# Mutating an antibody Fv against an excisionase family protein

The target is an excisionase family protein from Enterobacteriaceae: MAAPQVVYNVGWVVGEGLMALTGLPKRQLKAYRQERWIEGVHFKRVPAKENAEIERATIWYFYPLIDQFIQDA

The starting Fv, numbered sequentially along each chain: VH: EVQLVQSGAEVKKPGASVKVSCKASGYKFTFFFIYWVRQAPGQGLEWIGEIDPKDGDANFNEKFKSRATLTVDTSTSTAYLELSSLRSEDTAVYYCARLFINDYWGQGTLVTVSS VL: DIQMTQSPSSLSASVGDRVTITCKASQNIGLFVAWFQQKPGKAPKGLIRSVSILFSGVPSRFSGSGSGTDFTLTISSLQPEDFATYYCQQFKDDPVTFGQGTKVEIK

Here is the predicted structure of the unmutated complex.
Amino acid sequence: MAAPQVVYNVGWVVGEGLMALTGLPKRQLKAYRQERWIEGVHFKRVPAKENAEIERATIWYFYPLIDQFIQDA
Amino acid sequence: EVQLVQSGAEVKKPGASVKVSCKASGYKFTFFFIYWVRQAPGQGLEWIGEIDPKDGDANFNEKFKSRATLTVDTSTSTAYLELSSLRSEDTAVYYCARLFINDYWGQGTLVTVSS
Amino acid sequence: DIQMTQSPSSLSASVGDRVTITCKASQNIGLFVAWFQQKPGKAPKGLIRSVSILFSGVPSRFSGSGSGTDFTLTISSLQPEDFATYYCQQFKDDPVTFGQGTKVEIK
């Protein structure tokens, strides 16, 4: 009997984590963020420090919705 | 189901050009990159380049950059590889693929370059 | 460019054998390696992504391990349908590059 569980608790990951989970190369991930995914839905920018400029923020991706986006495509 | 169907085999002379087509079906064509990979007889796999069908932006292995052109036609869900100034060492099976996440490959197109 | 070097170039094994194929990257590529199987006359087929994650439908006798520069594909009990050529691939940086391949022949 195969193990019945899948990992359900993967939520927010940074770009290298998303590359590992999906197998997406960096260039393809960037294109998706820029042209296919929606800020506030599929990803968000999190400043390294409170009040840091948003443009220097780390980008976090919400894996469940990205996985759903890929499945729906 | 996802399918990538390529154009048929080609025989070319040195110095000519070839254009290989790759018709996609079973998914939203503009959502995924199309990758081009070739394999010379008895040799391994060699990445040629990739194209984003949403905007036509392409990226190439530097080895091919001066001779390769990648395009798409979104109305027919078809990607194209054109390789110019052919030489005998360009004899290979050329594949289109939708890679990473899940992989789907075309059946391959043999291009033979001989005098 | 990141060079991927496989060993061995070829091997012969019997059904039921444990087979190990290695791949060495010319620089640290973290976890960003994939493995492909190609049977004669067919397009390649993905087996493993990101070191150890099996693609859907790939039998559990296939496994992967490694990190950094040294990676391994293992077939725990070789089956007749497993004779093929196997390729590793890095996707850390452009250009995407493949190992030269390892041909697995069954006696």
């Amino acid at each position: 009997m195969a193990a019945p569980q899948v990992v359900y608790n993967v939520g927010w990951v940074v770009g290298e984590g998303l590359m590992a989970l999906t197998g997406l190369p960096k260039r393809q991930l960037k294109a998706y963020r820029q042209e296919r995914w929606i800020e506030g839905v599929h990803f968000k920018r999190v400043p390294a420090k409170e009040n840091a400029e948003i443009e220097r923020a780390t980008i976090w991706y919400f894996y469940p919705l990205i996985d759903q986006f890929i499945q729906d495509a | 189901e996802v399918q990538l169907v390529q154009s048929g085999a080609e025989v070319k002379k040195p110095g000519a050009s070839v254009k290989v087509s790759c018709k996609a079906s079973g998914y939203k064509f503009t959502f995924f990159f199309i990758y081009w990979v070739r394999q010379a007889p008895g040799q391994g796999l060699e990445w040629i380049g990739e194209i984003d069908p949403k905007d036509g932006d392409a990226n190439f292995n530097e080895k091919f950059k001066s001779r390769a052109t990648l395009t798409v036609d979104t109305s027919t869900s078809t990607a194209y590889l054109e390789l110019s100034s052919l030489r005998s060492e360009d004899t290979a099976v050329y594949y289109c693929a939708r890679l990473f996440i899940n992989d789907y490959w075309g059946q391959g197109t043999l291009v033979t370059v001989s005098s | 460019d990141i060079q991927m070097t496989q060993s061995p170039s070829s091997l012969s094994a019997s059904v039921g054998d444990r087979v190990t194929i290695t791949c060495k990257a010319s620089q640290n590529i973290g976890l960003f390696v994939a493995w492909f199987q190609q049977k004669p006359g067919k397009a390649p087929k993905g087996l493993i992504r990101s070191v150890s994650i099996l693609f859907s439908g790939v039998p559990s006798r296939f496994s992967g391990s490694g990190s950094g520069t040294d990676f391994t594909l293992t077939i725990s009990s070789l089956q007749p349908e497993d004779f093929a050529t196997y390729y590793c691939q890095q996707f850390k940086d452009d250009p995407v590059t493949f190992g030269q391949g390892t041909k697995v022949e069954i006696k």

All structures and mutation effects described here were predicted by computation, not measured.

## The CDR-H2 and light-chain contacts

The first step combined heavy-chain K54F with light-chain G30S/F91W. Heavy-chain K54 had rested against target E35 and R36, and light-chain F91 against target G23, L24 and P25, while light-chain G30 had no stable partner. With these mutations, predicted engagement was greatly enhanced, and the variant became the current lead.

The phenylalanine kept the lysine's partners, the tryptophan covered target G23 and P25, and the serine grazed target E16. Light-chain K92 gained a salt bridge to target E16, while heavy-chain D52 lost one to target R36. Broader aromatic surfaces may have improved packing, though no mutation could be credited alone.

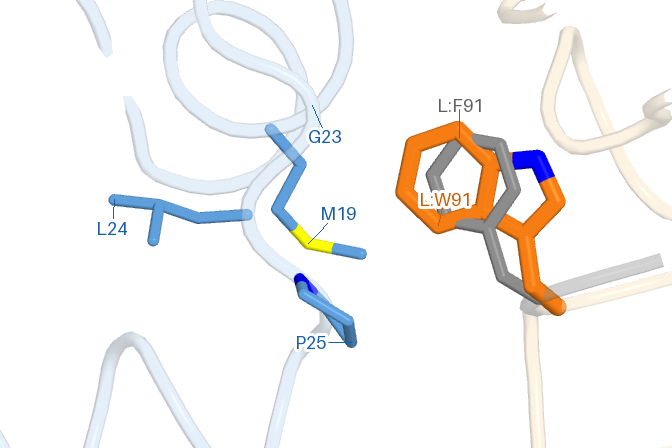
Light-chain F91W, with the old side chain gray, the new one orange, and target M19, G23, L24 and P25 blue. Throughout, dashed lines are the polar contacts of just the one model drawn; a bond that most other predictions lack is treated as absent in the text.

Next came heavy-chain A58F with light-chain R49V/D94G. Light-chain R49 had hydrogen-bonded to the backbone of target A20 and leaned on target G23; the other two residues only brushed target R27. These framework and loop mutations weakened predicted binding and were dropped. None of the new residues held a stable contact, and losing the arginine's backbone bond was a plausible cost.

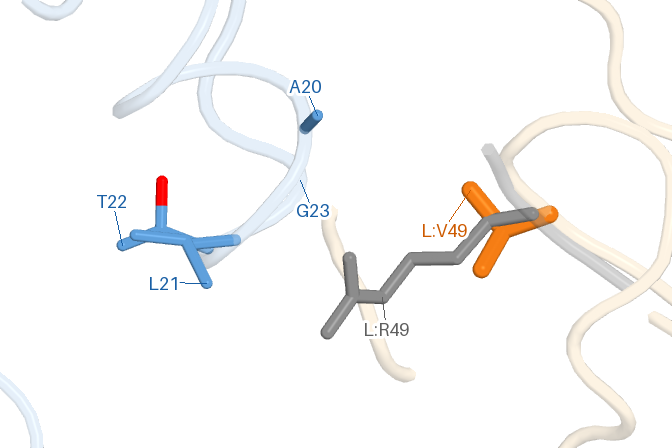
Light-chain R49V beside target A20, L21, T22 and G23.

Heavy-chain K28R/D55N was then paired with light-chain V96Y. Heavy-chain K28 had touched target A73 and bonded to the backbone of target D72, heavy-chain D55 lay near the like-charged target E35, and light-chain V96 made no lasting contact. The modelled association was favored over that of the current lead, so all three were carried forward.

The arginine kept only target A73, the tyrosine grazed target P25, and the asparagine hydrogen-bonded to target E35. Replacing a repelling carboxylate with a neutral hydrogen-bond donor offered a likely explanation, although that change was not isolated.

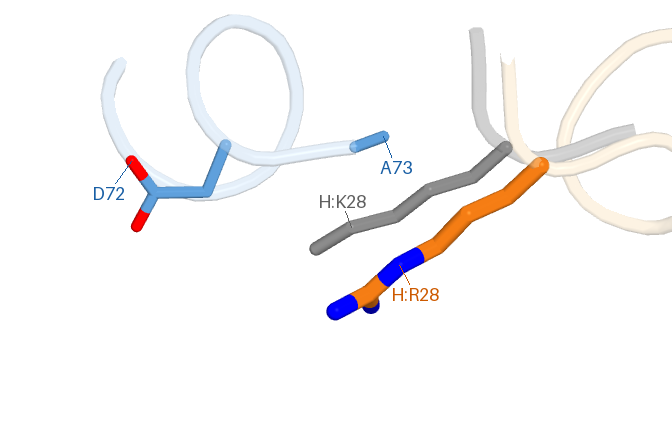
Heavy-chain K28R beside target D72 and A73.

The following step made heavy-chain T30I and light-chain L31F/K92R. The threonine had hydrogen-bonded to target R36, the leucine skimmed target A20, and the lysine formed a salt bridge with target E16 while lying near target K26. In this binder, the mutations reduced predicted binding and were not kept.

The new phenylalanine packed against target M19 and A20, but the isoleucine retained only a backbone bond to target R36 and the arginine disengaged. Light-chain D93 also lost its salt bridge to target K26. The polar losses may have outweighed the new packing.

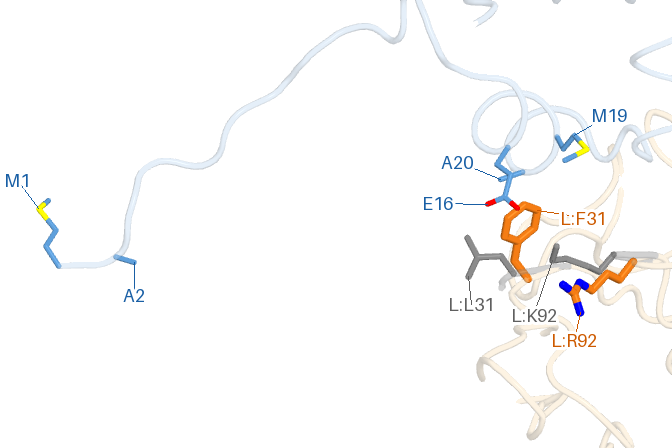
Light-chain L31F/K92R with target E16, M19 and A20.

Light-chain R49Y was tested alone. In the current lead, this arginine bonded to the backbone of target L21 and lay against target T22 and G23. The predicted interaction suffered, so arginine stayed. Tyrosine made the same contacts, which therefore did not explain the result; arginine's charge or flexibility may have mattered.

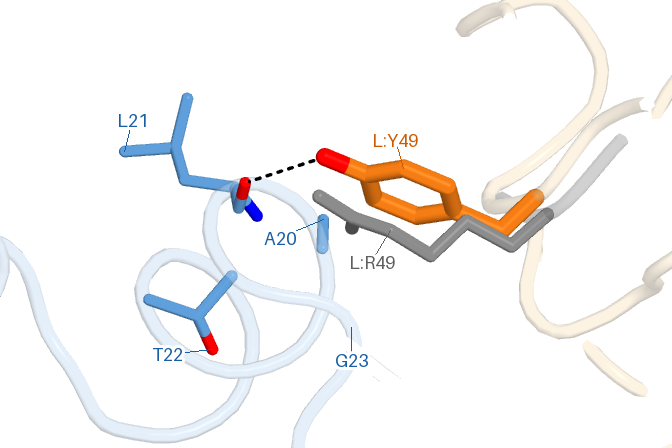
Light-chain R49Y beside target A20, L21, T22 and G23.

## The aromatic residues and their neighbors

Heavy-chain R28I/T30E/F33T changed the arginine on target A73, the threonine bonded to target R36, and the ring spanning target R27, Q28 and A31. With this set, predicted engagement was severely impaired, and the current lead stood. The isoleucine still reached target A73, but the glutamate kept only the backbone bond, and the new threonine touched only target Q28. A small side chain probably could not cover that stretch of helix.

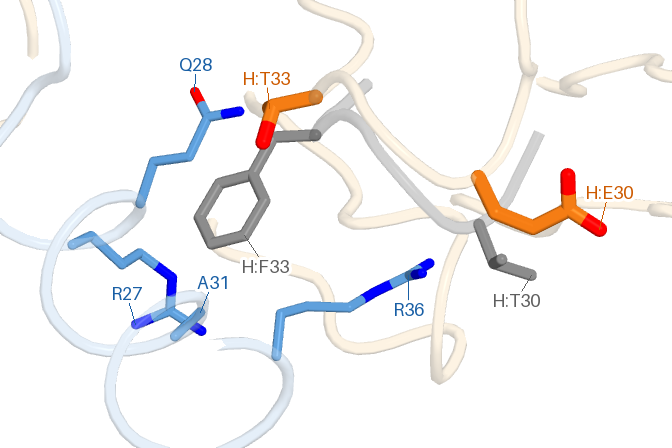
Heavy-chain T30E/F33T with target R27, Q28, A31 and R36.

Heavy-chain F32L/F33L/D52A replaced that same ring, the preceding one on target A73, and an aspartate near target E35. These CDR-H1 and CDR-H2 mutations greatly weakened computed binding and were discarded. Heavy-chain L32 lost target A73, and heavy-chain L33 held target R27 and Q28 but not A31. Leucine is hydrophobic but lacks a ring's flat face, and removing a charge repulsion apparently did not compensate.

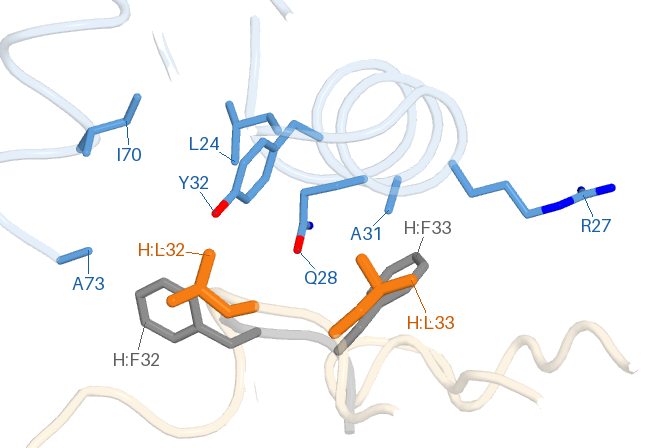
Heavy-chain F32L/F33L with target R27, Q28, A31, Y32 and A73.

Light-chain F32R exchanged a ring that lay across target E16, M19 and A20. Predicted association was strongly disfavored relative to the current lead, which was retained. The arginine formed a salt bridge with target E16 and kept target M19, but lost target A20, and CDR-H3 lost packing against target L24 and P25. This single mutation suggested that an ion pair could not replace the ring's nonpolar fit.

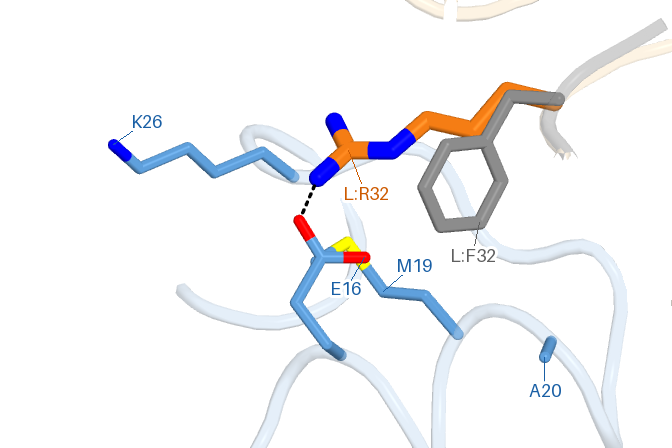
Light-chain F32R beside target E16, M19, A20 and K26.

Heavy-chain F33Y/F100V came with light-chain R49E. The two rings had contacted the helix around target Q28 and target P25, respectively, while the arginine held target L21 through G23. The combination sharply reduced modelled binding and was set aside.

The tyrosine traded target R27 for Y32, the valine sat on target L24 instead of P25, and the glutamate kept only target G23. A carboxylate cannot donate a hydrogen bond as arginine does, which may have compounded the shifted packing.

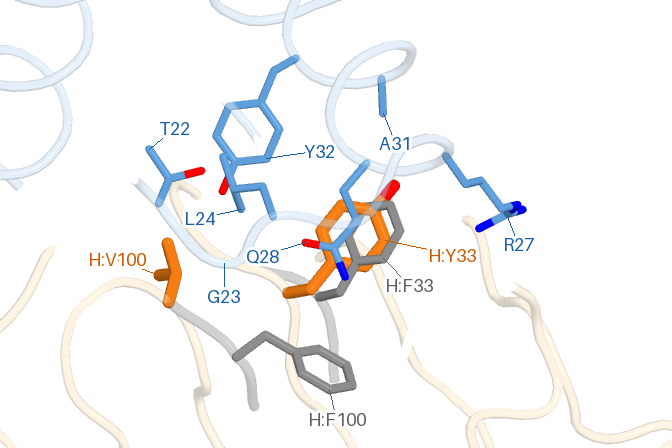
Heavy-chain F33Y/F100V with target L24, R27, Q28, A31 and Y32.

Another step joined heavy-chain R28Y/F54G to light-chain Y96I. The arginine had rested on target A73, the phenylalanine on target E35 and R36, and the tyrosine lightly on target P25. The predicted interaction suffered badly, and nothing was carried forward. Contact thinned or vanished at all three sites. Glycine, which only grazed target R36, had no side chain for packing and may also have loosened the loop.

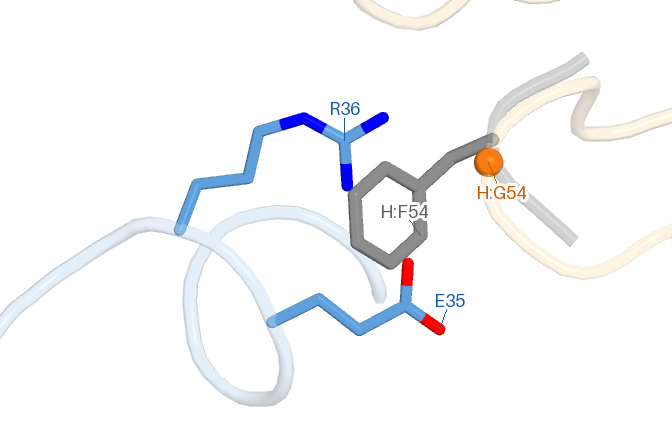
Heavy-chain F54G beside target E35 and R36.

Heavy-chain F31S/F32Y/F54I altered three rings. The first had packed against target R36, F69 and A73, the second against target A73, and the third against target E35 and R36. Engagement was predicted to be impaired, leaving the current lead unchanged.

The tyrosine added a bond to the backbone of target I70, and the isoleucine kept both partners. However, the serine retained only a backbone bond to target Y32, and heavy-chain N55 lost its bond to target E35. These losses plausibly outweighed the gain.

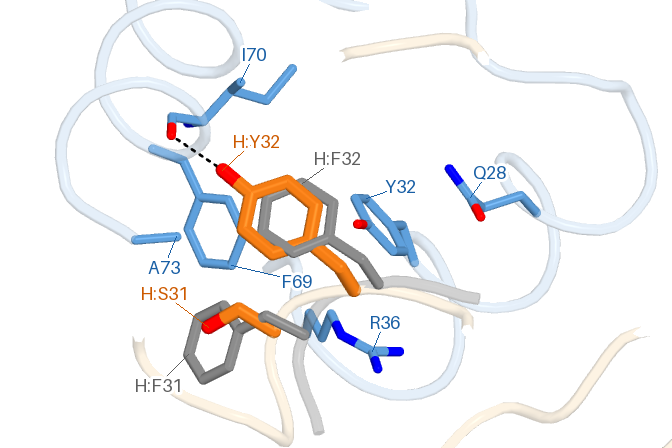
Heavy-chain F31S/F32Y with target Y32, R36, F69, I70 and A73.

Heavy-chain F32M was combined with light-chain L31I/W91M. The phenylalanine had touched target A73, the leucine had brushed target A20, and the tryptophan had covered target G23 and P25. These loop mutations weakened predicted binding greatly and were dropped.

Heavy-chain M32 still reached target A73 and light-chain I31 settled on target A20, but light-chain M91 only skimmed the tryptophan's partners, and the salt bridge to target K26 disappeared. A flexible chain may have supported this target loop less well than a rigid ring.

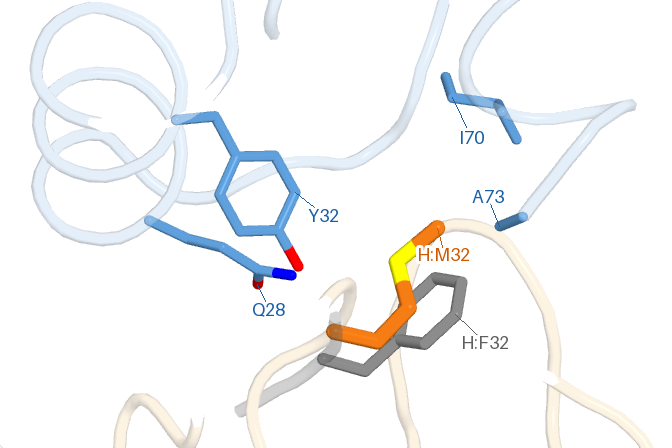
Heavy-chain F32M beside target Q28, Y32, I70 and A73.

## CDR-H3 and the surrounding loops

Heavy-chain F32A/F33E/I101T replaced residues that lay, respectively, on target A73, on target R27, Q28 and A31, and on target L24. The computed association was heavily disfavored relative to the current lead, which stayed. The glutamate gained a salt bridge to target R27, but the alanine and threonine made only glancing contacts. Again, charge pairing seemed a poor exchange for nonpolar packing.

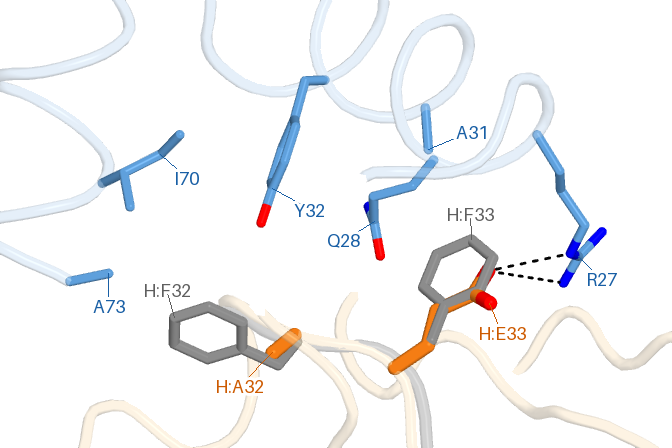
Heavy-chain F32A/F33E with target R27, Q28, A31, Y32 and A73.

Heavy-chain I101V alone shortened the side chain resting on target L24. In this binder, the mutation boosted predicted binding, and the variant became the current lead. Valine kept target L24 and added target G23. Losing one carbon while remaining branched and nonpolar may have let it sit closer to the target loop.

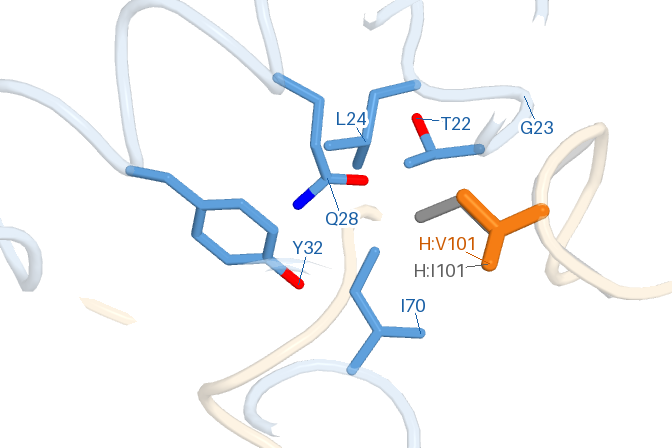
Heavy-chain I101V with target T22, G23, L24 and I70.

Heavy-chain F54H was then tried with light-chain S50D/D94P. The phenylalanine had covered target E35 and R36, the serine had bonded to the backbone of target A20, and the aspartate had no stable partner. The modelled interaction suffered, and the mutations were not kept.

The histidine retained only target E35, and the proline brushed target R27. Light-chain D50 lacked the serine's bond, and light-chain R49 lost its bonds to the backbone of target L21 and T22. An acid near these backbone carbonyls may have disrupted the network.

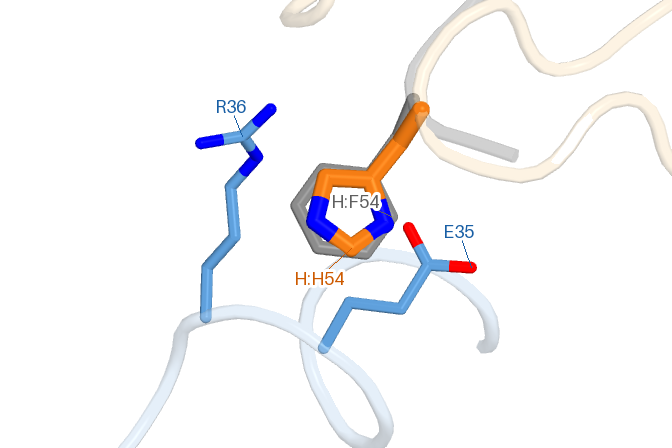
Heavy-chain F54H beside target E35 and R36.

## The whole interface

The best design carried heavy-chain K28R/K54F/D55N/I101V and light-chain G30S/F91W/V96Y, and was predicted to bind far better than the starting Fv.

Its sequence: VH: EVQLVQSGAEVKKPGASVKVSCKASGYRFTFFFIYWVRQAPGQGLEWIGEIDPFNGDANFNEKFKSRATLTVDTSTSTAYLELSSLRSEDTAVYYCARLFVNDYWGQGTLVTVSS VL: DIQMTQSPSSLSASVGDRVTITCKASQNISLFVAWFQQKPGKAPKGLIRSVSILFSGVPSRFSGSGSGTDFTLTISSLQPEDFATYYCQQWKDDPYTFGQGTKVEIK

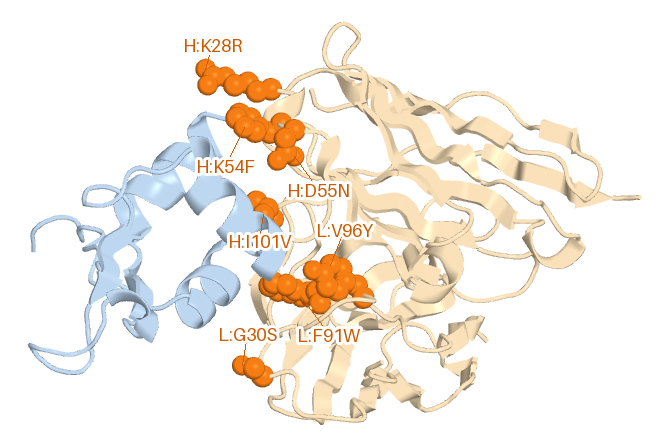
The final complex, with the target pale blue, the binder pale orange, and side chains that differ from the start as orange spheres.

The predictions favored broad aromatic coverage: phenylalanines at heavy-chain 31 and 32 by target A73, heavy-chain 33 across target R27, Q28 and A31, heavy-chain 54 on target E35 and R36, and light-chain 32 on target E16, M19 and A20. The target's G23 to P25 loop suited heavy-chain F100, light-chain W91 and a compact valine at heavy-chain 101.

Among polar contacts, they favored light-chain R49 and S50 as donors to the target backbone from A20 to T22, heavy-chain T30 at target R36, and neutral heavy-chain N55 at target E35. Salt bridges from heavy-chain E50 to target R27 and light-chain D93 to target K26 remained, though neither was tested directly.

The predictions argued against shrinking the rings, trading them for charges, or placing acids at light-chain 49 and 50. Only the preferences at light-chain 32, light-chain 49 and heavy-chain 101 rested on single mutations; the rest were inferred from combined changes.